Refining a nanobody against a DUF3876 domain-containing protein

The starting design is a nanobody of 123 residues, modelled with its CDR2 and CDR3 loops set against the strands and loops of a DUF3876 domain-containing protein from Muribaculaceae.

Target sequence: MNQISKRVSPPRTYRKPEDLKKINYNREAEFVFKDGSTVYGYCDGKVSGELFYIEDTVHCGTYLIRQLERWRYL

Starting nanobody: QVQLVESGGGLVQAGGSLRLSCAASGRTSSLSAMGWFRQAPGKERESVAAILLRRGPTHYADSVKGRFTISRDNSKNTVYLQMNSLKPEDTAVYYCAARGRTPVPSAGPYDYWGQGTQVTVSS

Predicted complex (target, then binder):
Amino acid sequence: MNQISKRVSPPRTYRKPEDLKKINYNREAEFVFKDGSTVYGYCDGKVSGELFYIEDTVHCGTYLIRQLERWRYL
Amino acid sequence: QVQLVESGGGLVQAGGSLRLSCAASGRTSSLSAMGWFRQAPGKERESVAAILLRRGPTHYADSVKGRFTISRDNSKNTVYLQMNSLKPEDTAVYYCAARGRTPVPSAGPYDYWGQGTQVTVSS
């Protein structure tokens, strides 16, 4: 095993909404909203008119960034 | 708009294989997901397999995991469903579906649907 094969996964700790712009679309994430709801999926971090988009193969939706409490990679 | 055309359905003996194709045409550059659904007589339509086109994550119904594989042709707007170890309970009309990147809220998570192709698995 060489040094390159010792990859470190992105931290799974919760992150702040302002860090959403850094999210990696290739990783599934958990999104926790201020109303207590939770959404899972893929997001490219683009925010337009306070809205951002989360999708997976089964569901999709648009969400308000100001209603996002925290998120993390799974 | 986007048009979806399924092909590859037919009659096959249990244990056999079929490969379904779904060709998308029209404004396909805005598609974010494609998938396969099926409906047997008297049953609700169910998800079989799906793929996110931008990255390629896949999903499979539990009943088809290990037997079916969804894939896509990068040079064409075509997705495939390779169906192996077919069982009589796989008998259904198979529909291709696609999602635009700006989904229509009233249409659910998939906006475009094909006309379906029949798959019949004889015992």
């Amino acid at each position: 095993m060489n040094q390159i094969s010792k990859r470190v996964s992105p931290p799974r700790t919760y992150r702040k909404p302002e860090d959403l712009k850094k999210i990696n679309y290739n990783r599934e994430a958990e999104f926790v909203f201020k109303d207590g709801s939770t959404v899972y999926g893929y997001c490219d971090g683009k925010v337009s008119g306070e809205l951002f988009y989360i999708e997976d193969t089964v569901h999709c939706g648009t969400y308000l960034i100001r209603q996002l409490e925290r998120w993390r990679y799974l | 708009q986007v048009q979806l055309v399924e092909s590859g359905g037919g009659l096959v003996q249990a244990g056999g294989s079929l490969r379904l194709s779904c060709a998308a045409s029209g404004r396909t550059s805005s598609l974010s997901a494609m998938g396969w659904f099926r409906q047997a007589p008297g049953k609700e339509r169910e998800s079989v397999a799906a793929i996110l086109l931008r990255r390629g994550p896949t999903h499979y119904a539990d009943s088809v995991k290990g037997r079916f594989t969804i894939s896509r042709d990068n040079s064409k707007n075509t997705v495939y469903l390779q169906m192996n170890s077919l069982k009589p309970e796989d008998t259904a009309v198979y529909y291709c579906a696609a999602r635009g990147r700006t989904p229509v809220p009233s249409a659910g998570p998939y906006d475009y649907w094909g006309q379906g192709t029949q798959v019949t698995v004889s015992s």

Numbering runs sequentially along each chain and follows no antibody scheme. The binder's CDR2 lies across target Tyr25, Asn26, Tyr42 and Thr57. In CDR3, Arg99 and Arg101 form salt bridges with target Glu55 and Asp44, while in CDR1, Ser32 hydrogen-bonds to target Glu55. Every structure and binding outcome here is computed rather than measured. Each step makes replacements in the running best, initially the starting design.

1. A107I enlarges a CDR3 alanine that has no steady contact with the target. Where does the variant land relative to the running best? Below it, in predicted binding. The model cannot place the variant with confidence, and the contacts do not say why.

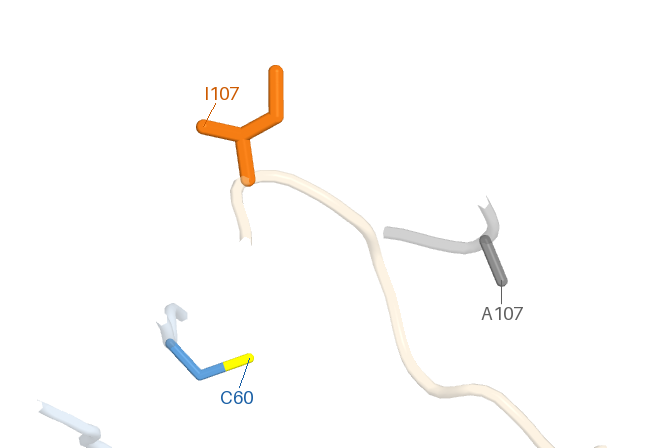
A107I is overlaid on the earlier pose near target Cys60, with the old side chain gray, the new one orange and target residues blue. Here and below, any dashes link polar atoms that lie close in one sampled model; only those that persist from model to model count as bonds in the text.

2. R54N/R55I/P57A/T102V changes three CDR2 residues and one in CDR3. Arg54 rests on target Tyr25, Arg55 touches target Asn26 and hydrogen-bonds to its backbone, Pro57 meets target Tyr42, and Thr102 has no steady partner. Does the variant weaken or strengthen the predicted association? It strengthens it and becomes the running best. Asn54 and Ala57 keep the old contacts, Val102 stays free, and Ile55 settles against target Tyr25 and Tyr42. Binder Arg101 gains a backbone hydrogen bond to target Tyr53, while contacts with target Val58 and Tyr53 are lost elsewhere. A nonpolar side chain plausibly suits the tyrosine rings, but no replacement can take the credit alone.

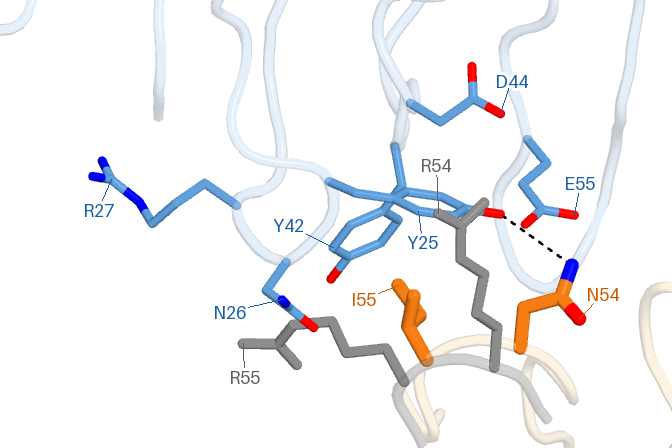
R55I and R54N are shown with target Tyr25, Asn26 and Tyr42.

3. A50L/A57H/R99Y/P109S alters both loops. Ala50, Ala57 and Pro109 touch target Thr57, Tyr42 and Val58, respectively. Arg99 pairs with target Glu55, hydrogen-bonds to the backbone of target Asp56 and His59, and leans on target Cys60. Is the variant expected to bind less well than the running best? Yes, far weaker binding is predicted, and no reliable pose emerges. Losing the arginine's network is a likely cause, though the other replacements may contribute.

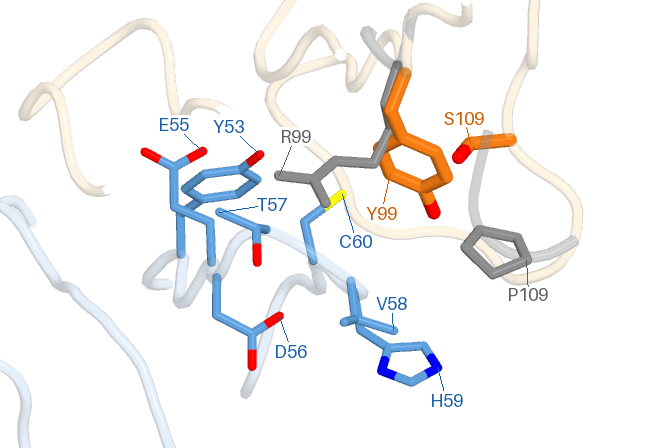
R99Y and P109S are overlaid on the earlier pose near target Glu55, Asp56, Val58 and His59.

4. A107I returns, now with the revised CDR2, where Ala107 still lacks a steady partner. Where does this variant land in predicted binding? Below the running best. Ile107 finds no partner either, and the binder shifts. Its Asn54 leaves target Tyr25, Arg99 loses the bond to target His59, and Arg101 loses the bond to target Tyr53. The added bulk seems to unsettle the pose without adding contact.

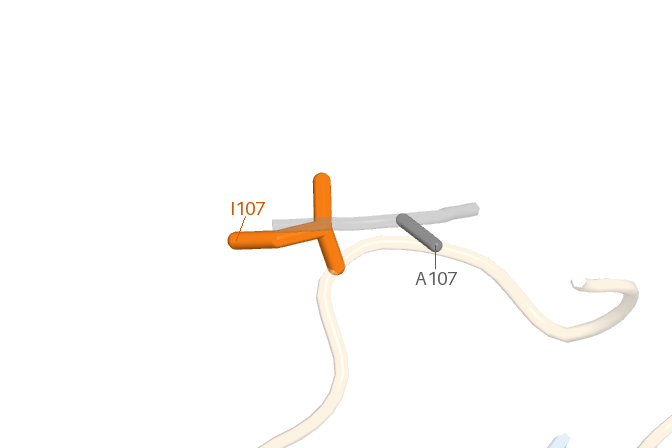
A107I is shown with the old binder laid onto the new pose, and no target residue is near enough to draw.

5. V104I/A107I enlarges two CDR3 residues, neither in steady contact with the target. Is the modelled association weakened or strengthened? It is greatly weakened. Ile104 only grazes target Thr62, Ile107 remains free, and the pose moves. Binder Asn54, Arg101 and Pro109 give up contacts with target Tyr25, Tyr53 and Val58, which probably outweighs so faint a gain.

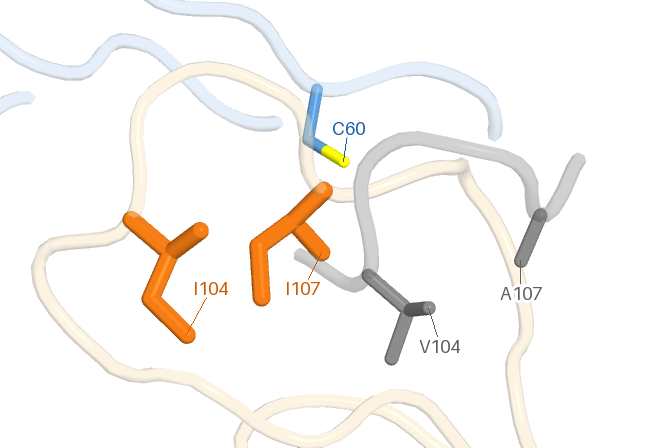
V104I and A107I are shown near target Cys60, with the old binder laid onto the new pose.

6. P103T replaces a CDR3 proline that rests against target Cys60. Would one expect this variant to bind less well? Yes, much weaker binding is expected, with no dependable pose. Proline restricts the backbone, and this version of the loop may need that stiffness or the cysteine contact.

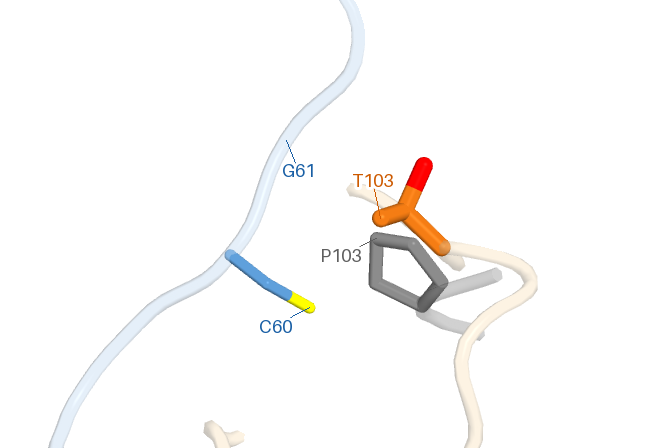
P103T is overlaid on the earlier pose beside target Cys60 and Gly61.

7. R99V changes only the CDR3 arginine that engages target Glu55, Asp56, His59 and Cys60. Where does it fall relative to the running best? Far below it, by prediction, and the model finds no convincing placement. Valine is short and uncharged, with no side-chain hydrogen-bond donors. Together with step 3, this suggests that the site needs arginine's reach and charge.

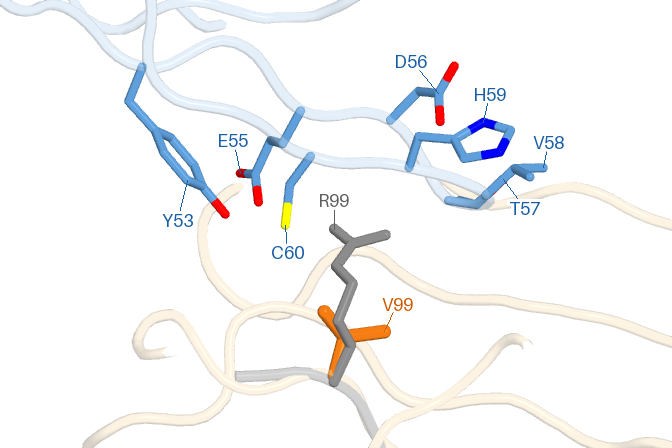
R99V is overlaid on the earlier pose near target Glu55, Asp56, His59 and Cys60.

8. I51T/A57M acts on CDR2, where Ile51 brushes target Thr57 and Ala57 sits against target Tyr42. Does it weaken or strengthen predicted binding? It does neither, so the running best stands. Thr51 keeps the light contact, and Met57 reaches both target Tyr42 and Thr57. Binder Ile55 adds target Asn26, but Arg101 loses its backbone bond to target Tyr53. The gains and the loss may cancel.

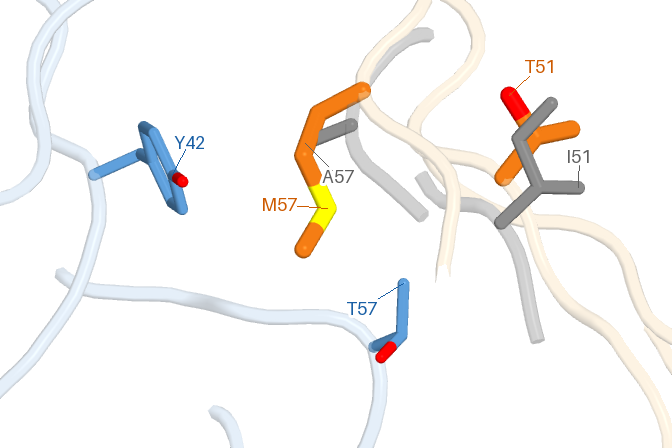
A57M and I51T are shown with target Tyr42 and Thr57.

9. S32R/I51P/L52E/Y110H spans all three CDRs. Ser32 lightly touches target Tyr53 and Glu55, and Ile51 grazes target Thr57. Leu52 nestles among target Tyr42, Glu55, Asp56 and Thr57, while Tyr110 hydrogen-bonds to the backbone of that threonine. Is this variant expected to bind less well? Yes, far weaker binding is predicted, and no trustworthy pose is found. Glu52 would bring a negative charge beside acidic target residues, and Pro51 could distort the backbone, but their effects are not separated.

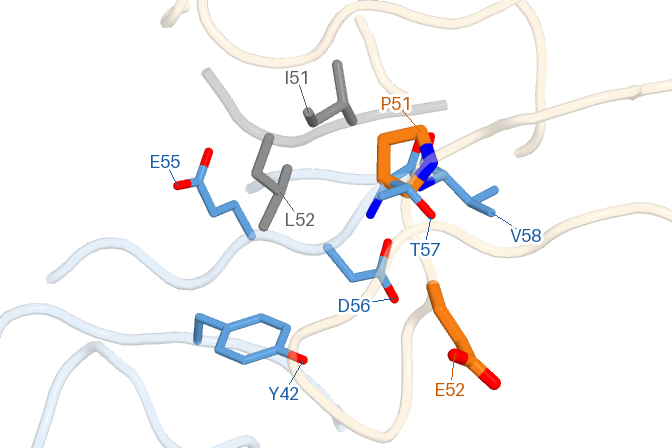
L52E and I51P are overlaid on the earlier pose near target Tyr42, Glu55, Asp56 and Thr57.

10. I55L/H59W changes the CDR2 isoleucine on target Tyr25 and Tyr42 and the binder histidine on target Thr57. Where does the pair land? Far below the running best in predicted binding, with its placement uncertain. Tryptophan may be too broad for the space by the threonine, or leucine's different branching may fit the tyrosines poorly.

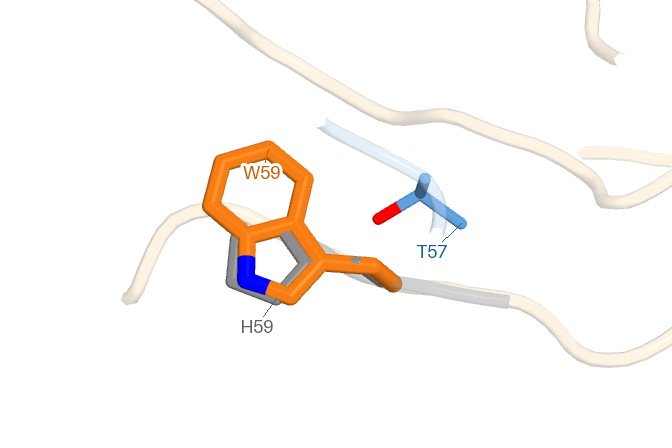
H59W is overlaid on the earlier pose beside target Thr57.

11. A107I/P109E changes two CDR3 residues: Ala107, without a steady partner, and Pro109, which lies on target Val58. Is the computed association weakened or strengthened? It is strengthened, and both replacements are carried forward. Ile107 now presses against target His59, which Glu109 just touches. Binder Arg99 adds contact with that histidine and a bond to the backbone of target Val58. Val102 gains a backbone bond to target Thr62, though Arg101 loses its own to target Tyr53. Since A107I alone lowers predicted binding in step 4, removing the proline may let the loop rearrange and give the isoleucine a partner.

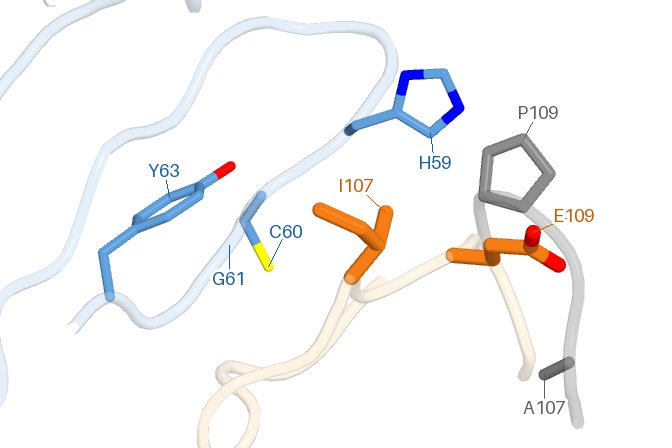
A107I and P109E are shown near target His59, Cys60 and Tyr63, with the old binder laid onto the new pose.

12. I51T/H59R alters two CDR2 residues beside target Thr57, which Ile51 skims and binder His59 rests on. Would one expect poorer binding than with the running best? No, comparable binding is expected, and the pair is not kept. Thr51 and Arg59 reproduce the old contacts, so both positions appear to allow some variation.

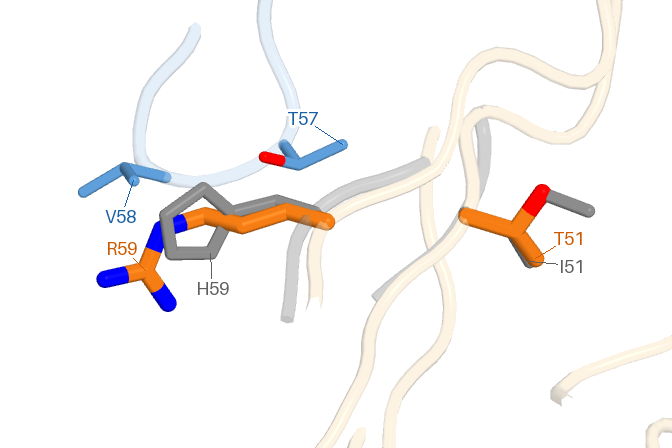
H59R and I51T are shown with target Thr57 and Val58.

13. R101Y/S106H acts on CDR3. Arg101 pairs with target Asp44 and lies against target Tyr53, while Ser106 makes a backbone-to-backbone hydrogen bond with target Thr62. Where does the variant stand in predicted binding? Below the running best. His106 preserves the backbone bond and Tyr101 still meets target Tyr53, leaving the lost salt bridge as the likeliest cause.

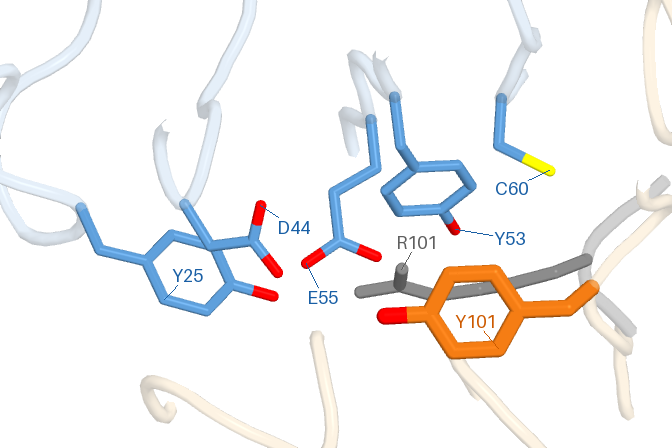
R101Y is shown with target Asp44 and Tyr53.

14. A50Y/A57M enlarges the CDR2 alanines that touch target Thr57 and Tyr42, respectively. Does this weaken or strengthen the predicted association? It weakens it sharply, and the model settles on no reliable pose. Met57 is tolerated in step 8, so suspicion falls on Tyr50, which may crowd the target threonine. Step 3 fits that reading, although position 50 is never changed alone.

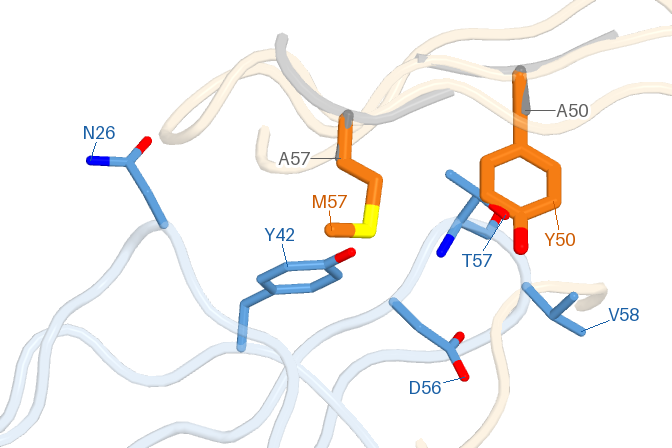
A57M and A50Y are overlaid on the earlier pose near target Tyr42 and Thr57.

15. P103T is tried again, with Pro103 now only brushing target Leu51. Is the variant expected to bind less well than the running best? No, better binding is predicted, and this variant becomes the running best. Thr103 lightly touches target Leu51 and Thr62, hardly enough to explain the gain. The contrast with step 6 suggests that the loop, once it carries Ile107 and Glu109, no longer depends on this proline.

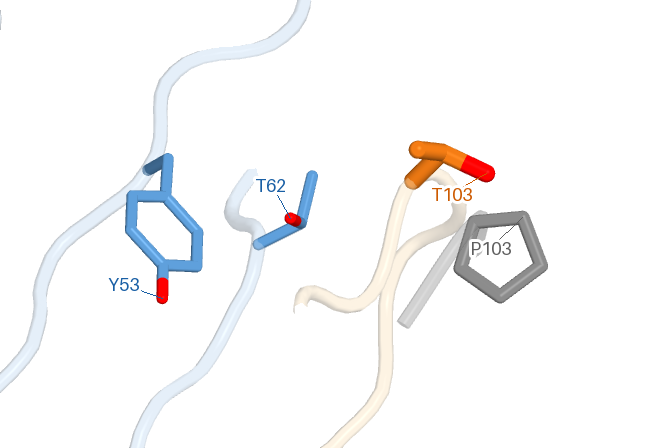
P103T is shown with target Tyr53 and Thr62.

16. V104I lengthens a CDR3 side chain in faint contact with target Thr62. Where does it land relative to the running best? On par in predicted binding, so valine stays. Ile104 makes the same faint contact, and its extra carbon apparently finds nothing to fill.

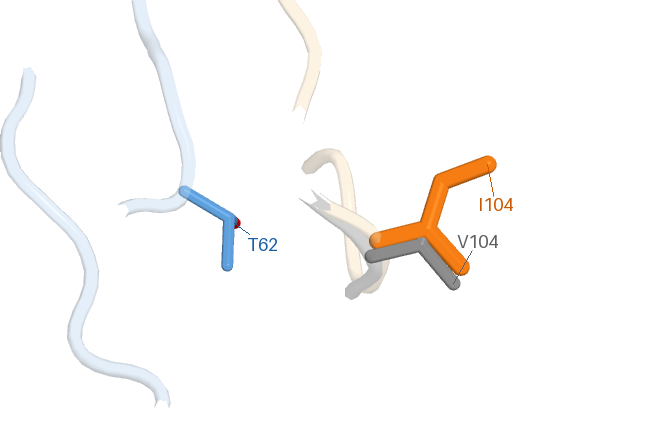
V104I is shown beside target Thr62.

17. R101Q replaces only the CDR3 arginine that pairs with target Asp44 and rests on target Tyr53. Is the modelled association weakened or strengthened? It is weakened. Gln101 keeps the tyrosine contact but cannot form a salt bridge. As in step 13, the positive charge seems to be what is missed.

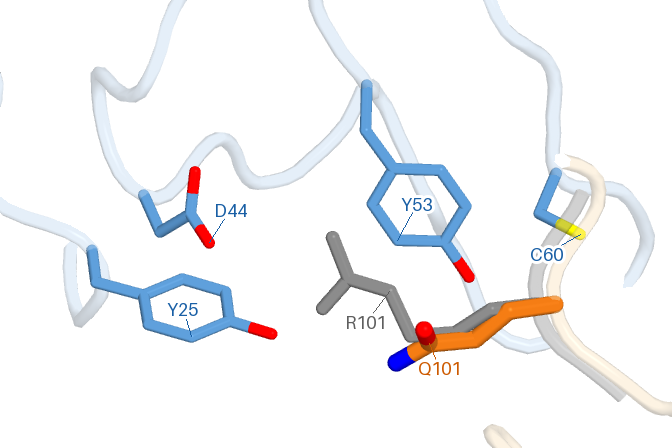
R101Q is shown with target Asp44 and Tyr53.

18. T103V/P105S changes CDR3 where Thr103 grazes target Leu51 and Thr62 and Pro105 sits against the same leucine. Would one expect this variant to bind less well? Yes, weaker binding is expected. Val103 brushes only target Thr62, to which binder residues 104 to 106 make new backbone hydrogen bonds. However, both replaced positions leave target Leu51, Val102 loses its bond to target Thr62, and Ile107 leaves target His59. The new bonds evidently do not repay the lost contacts.

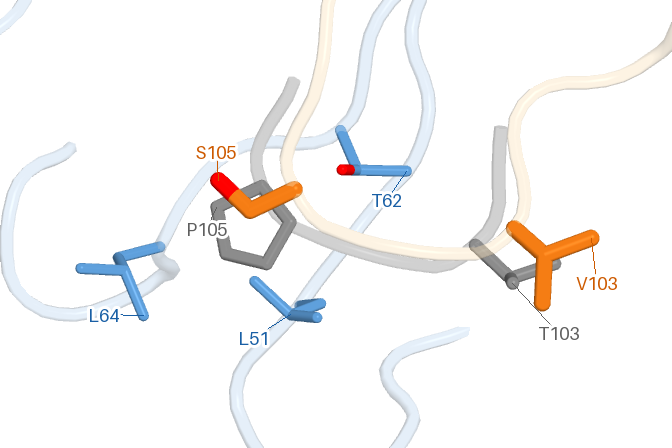
P105S and T103V are shown with target Leu51, Thr62 and Leu64.

The best design overall comes from step 15 and carries R54N/R55I/P57A/T102V/P103T/A107I/P109E. It is predicted to bind far better than the start, with moderate confidence in its modelled interface.

Final nanobody: QVQLVESGGGLVQAGGSLRLSCAASGRTSSLSAMGWFRQAPGKERESVAAILLNIGATHYADSVKGRFTISRDNSKNTVYLQMNSLKPEDTAVYYCAARGRVTVPSIGEYDYWGQGTQVTVSS

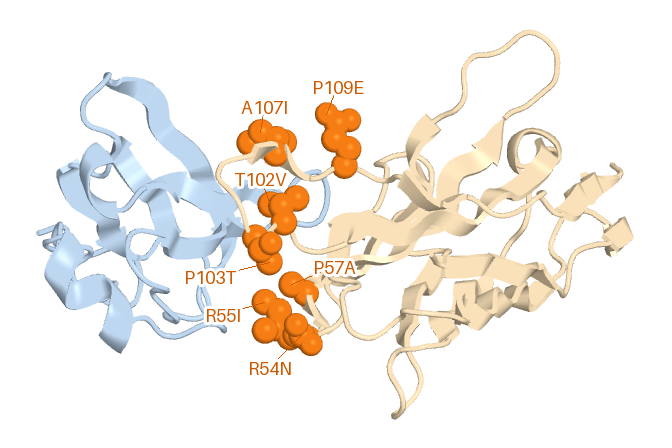
The whole final complex shows the target in pale blue, the binder in pale orange and the side chains that differ from the start as orange spheres.

The predictions favor a binder that meets this target's acidic residues with arginines. Arg99 pairs with target Glu55 and bonds to the nearby backbone, while Arg101 pairs with target Asp44. Single replacements support both most directly, with the larger predicted loss at position 99.

In CDR2, the favored design places nonpolar Leu52 and Ile55 against the patch formed by target Tyr25, Tyr42 and Thr57, and keeps position 50 small. Positions 51 and 57 are more forgiving. In CDR3, it runs backbone hydrogen bonds along target Cys60 and Thr62 and holds target Thr57 with Tyr110. Pro105 covers target Leu51, and Ile107 meets target His59 and Tyr63.

The predictions argue against removing either arginine and, less certainly, against bulk at position 50, an acid at 52, tryptophan at 59 or losing Pro105. They favor Ile107 only alongside Glu109, and Thr103 only once that pair is present, so the CDR3 replacements are best judged together.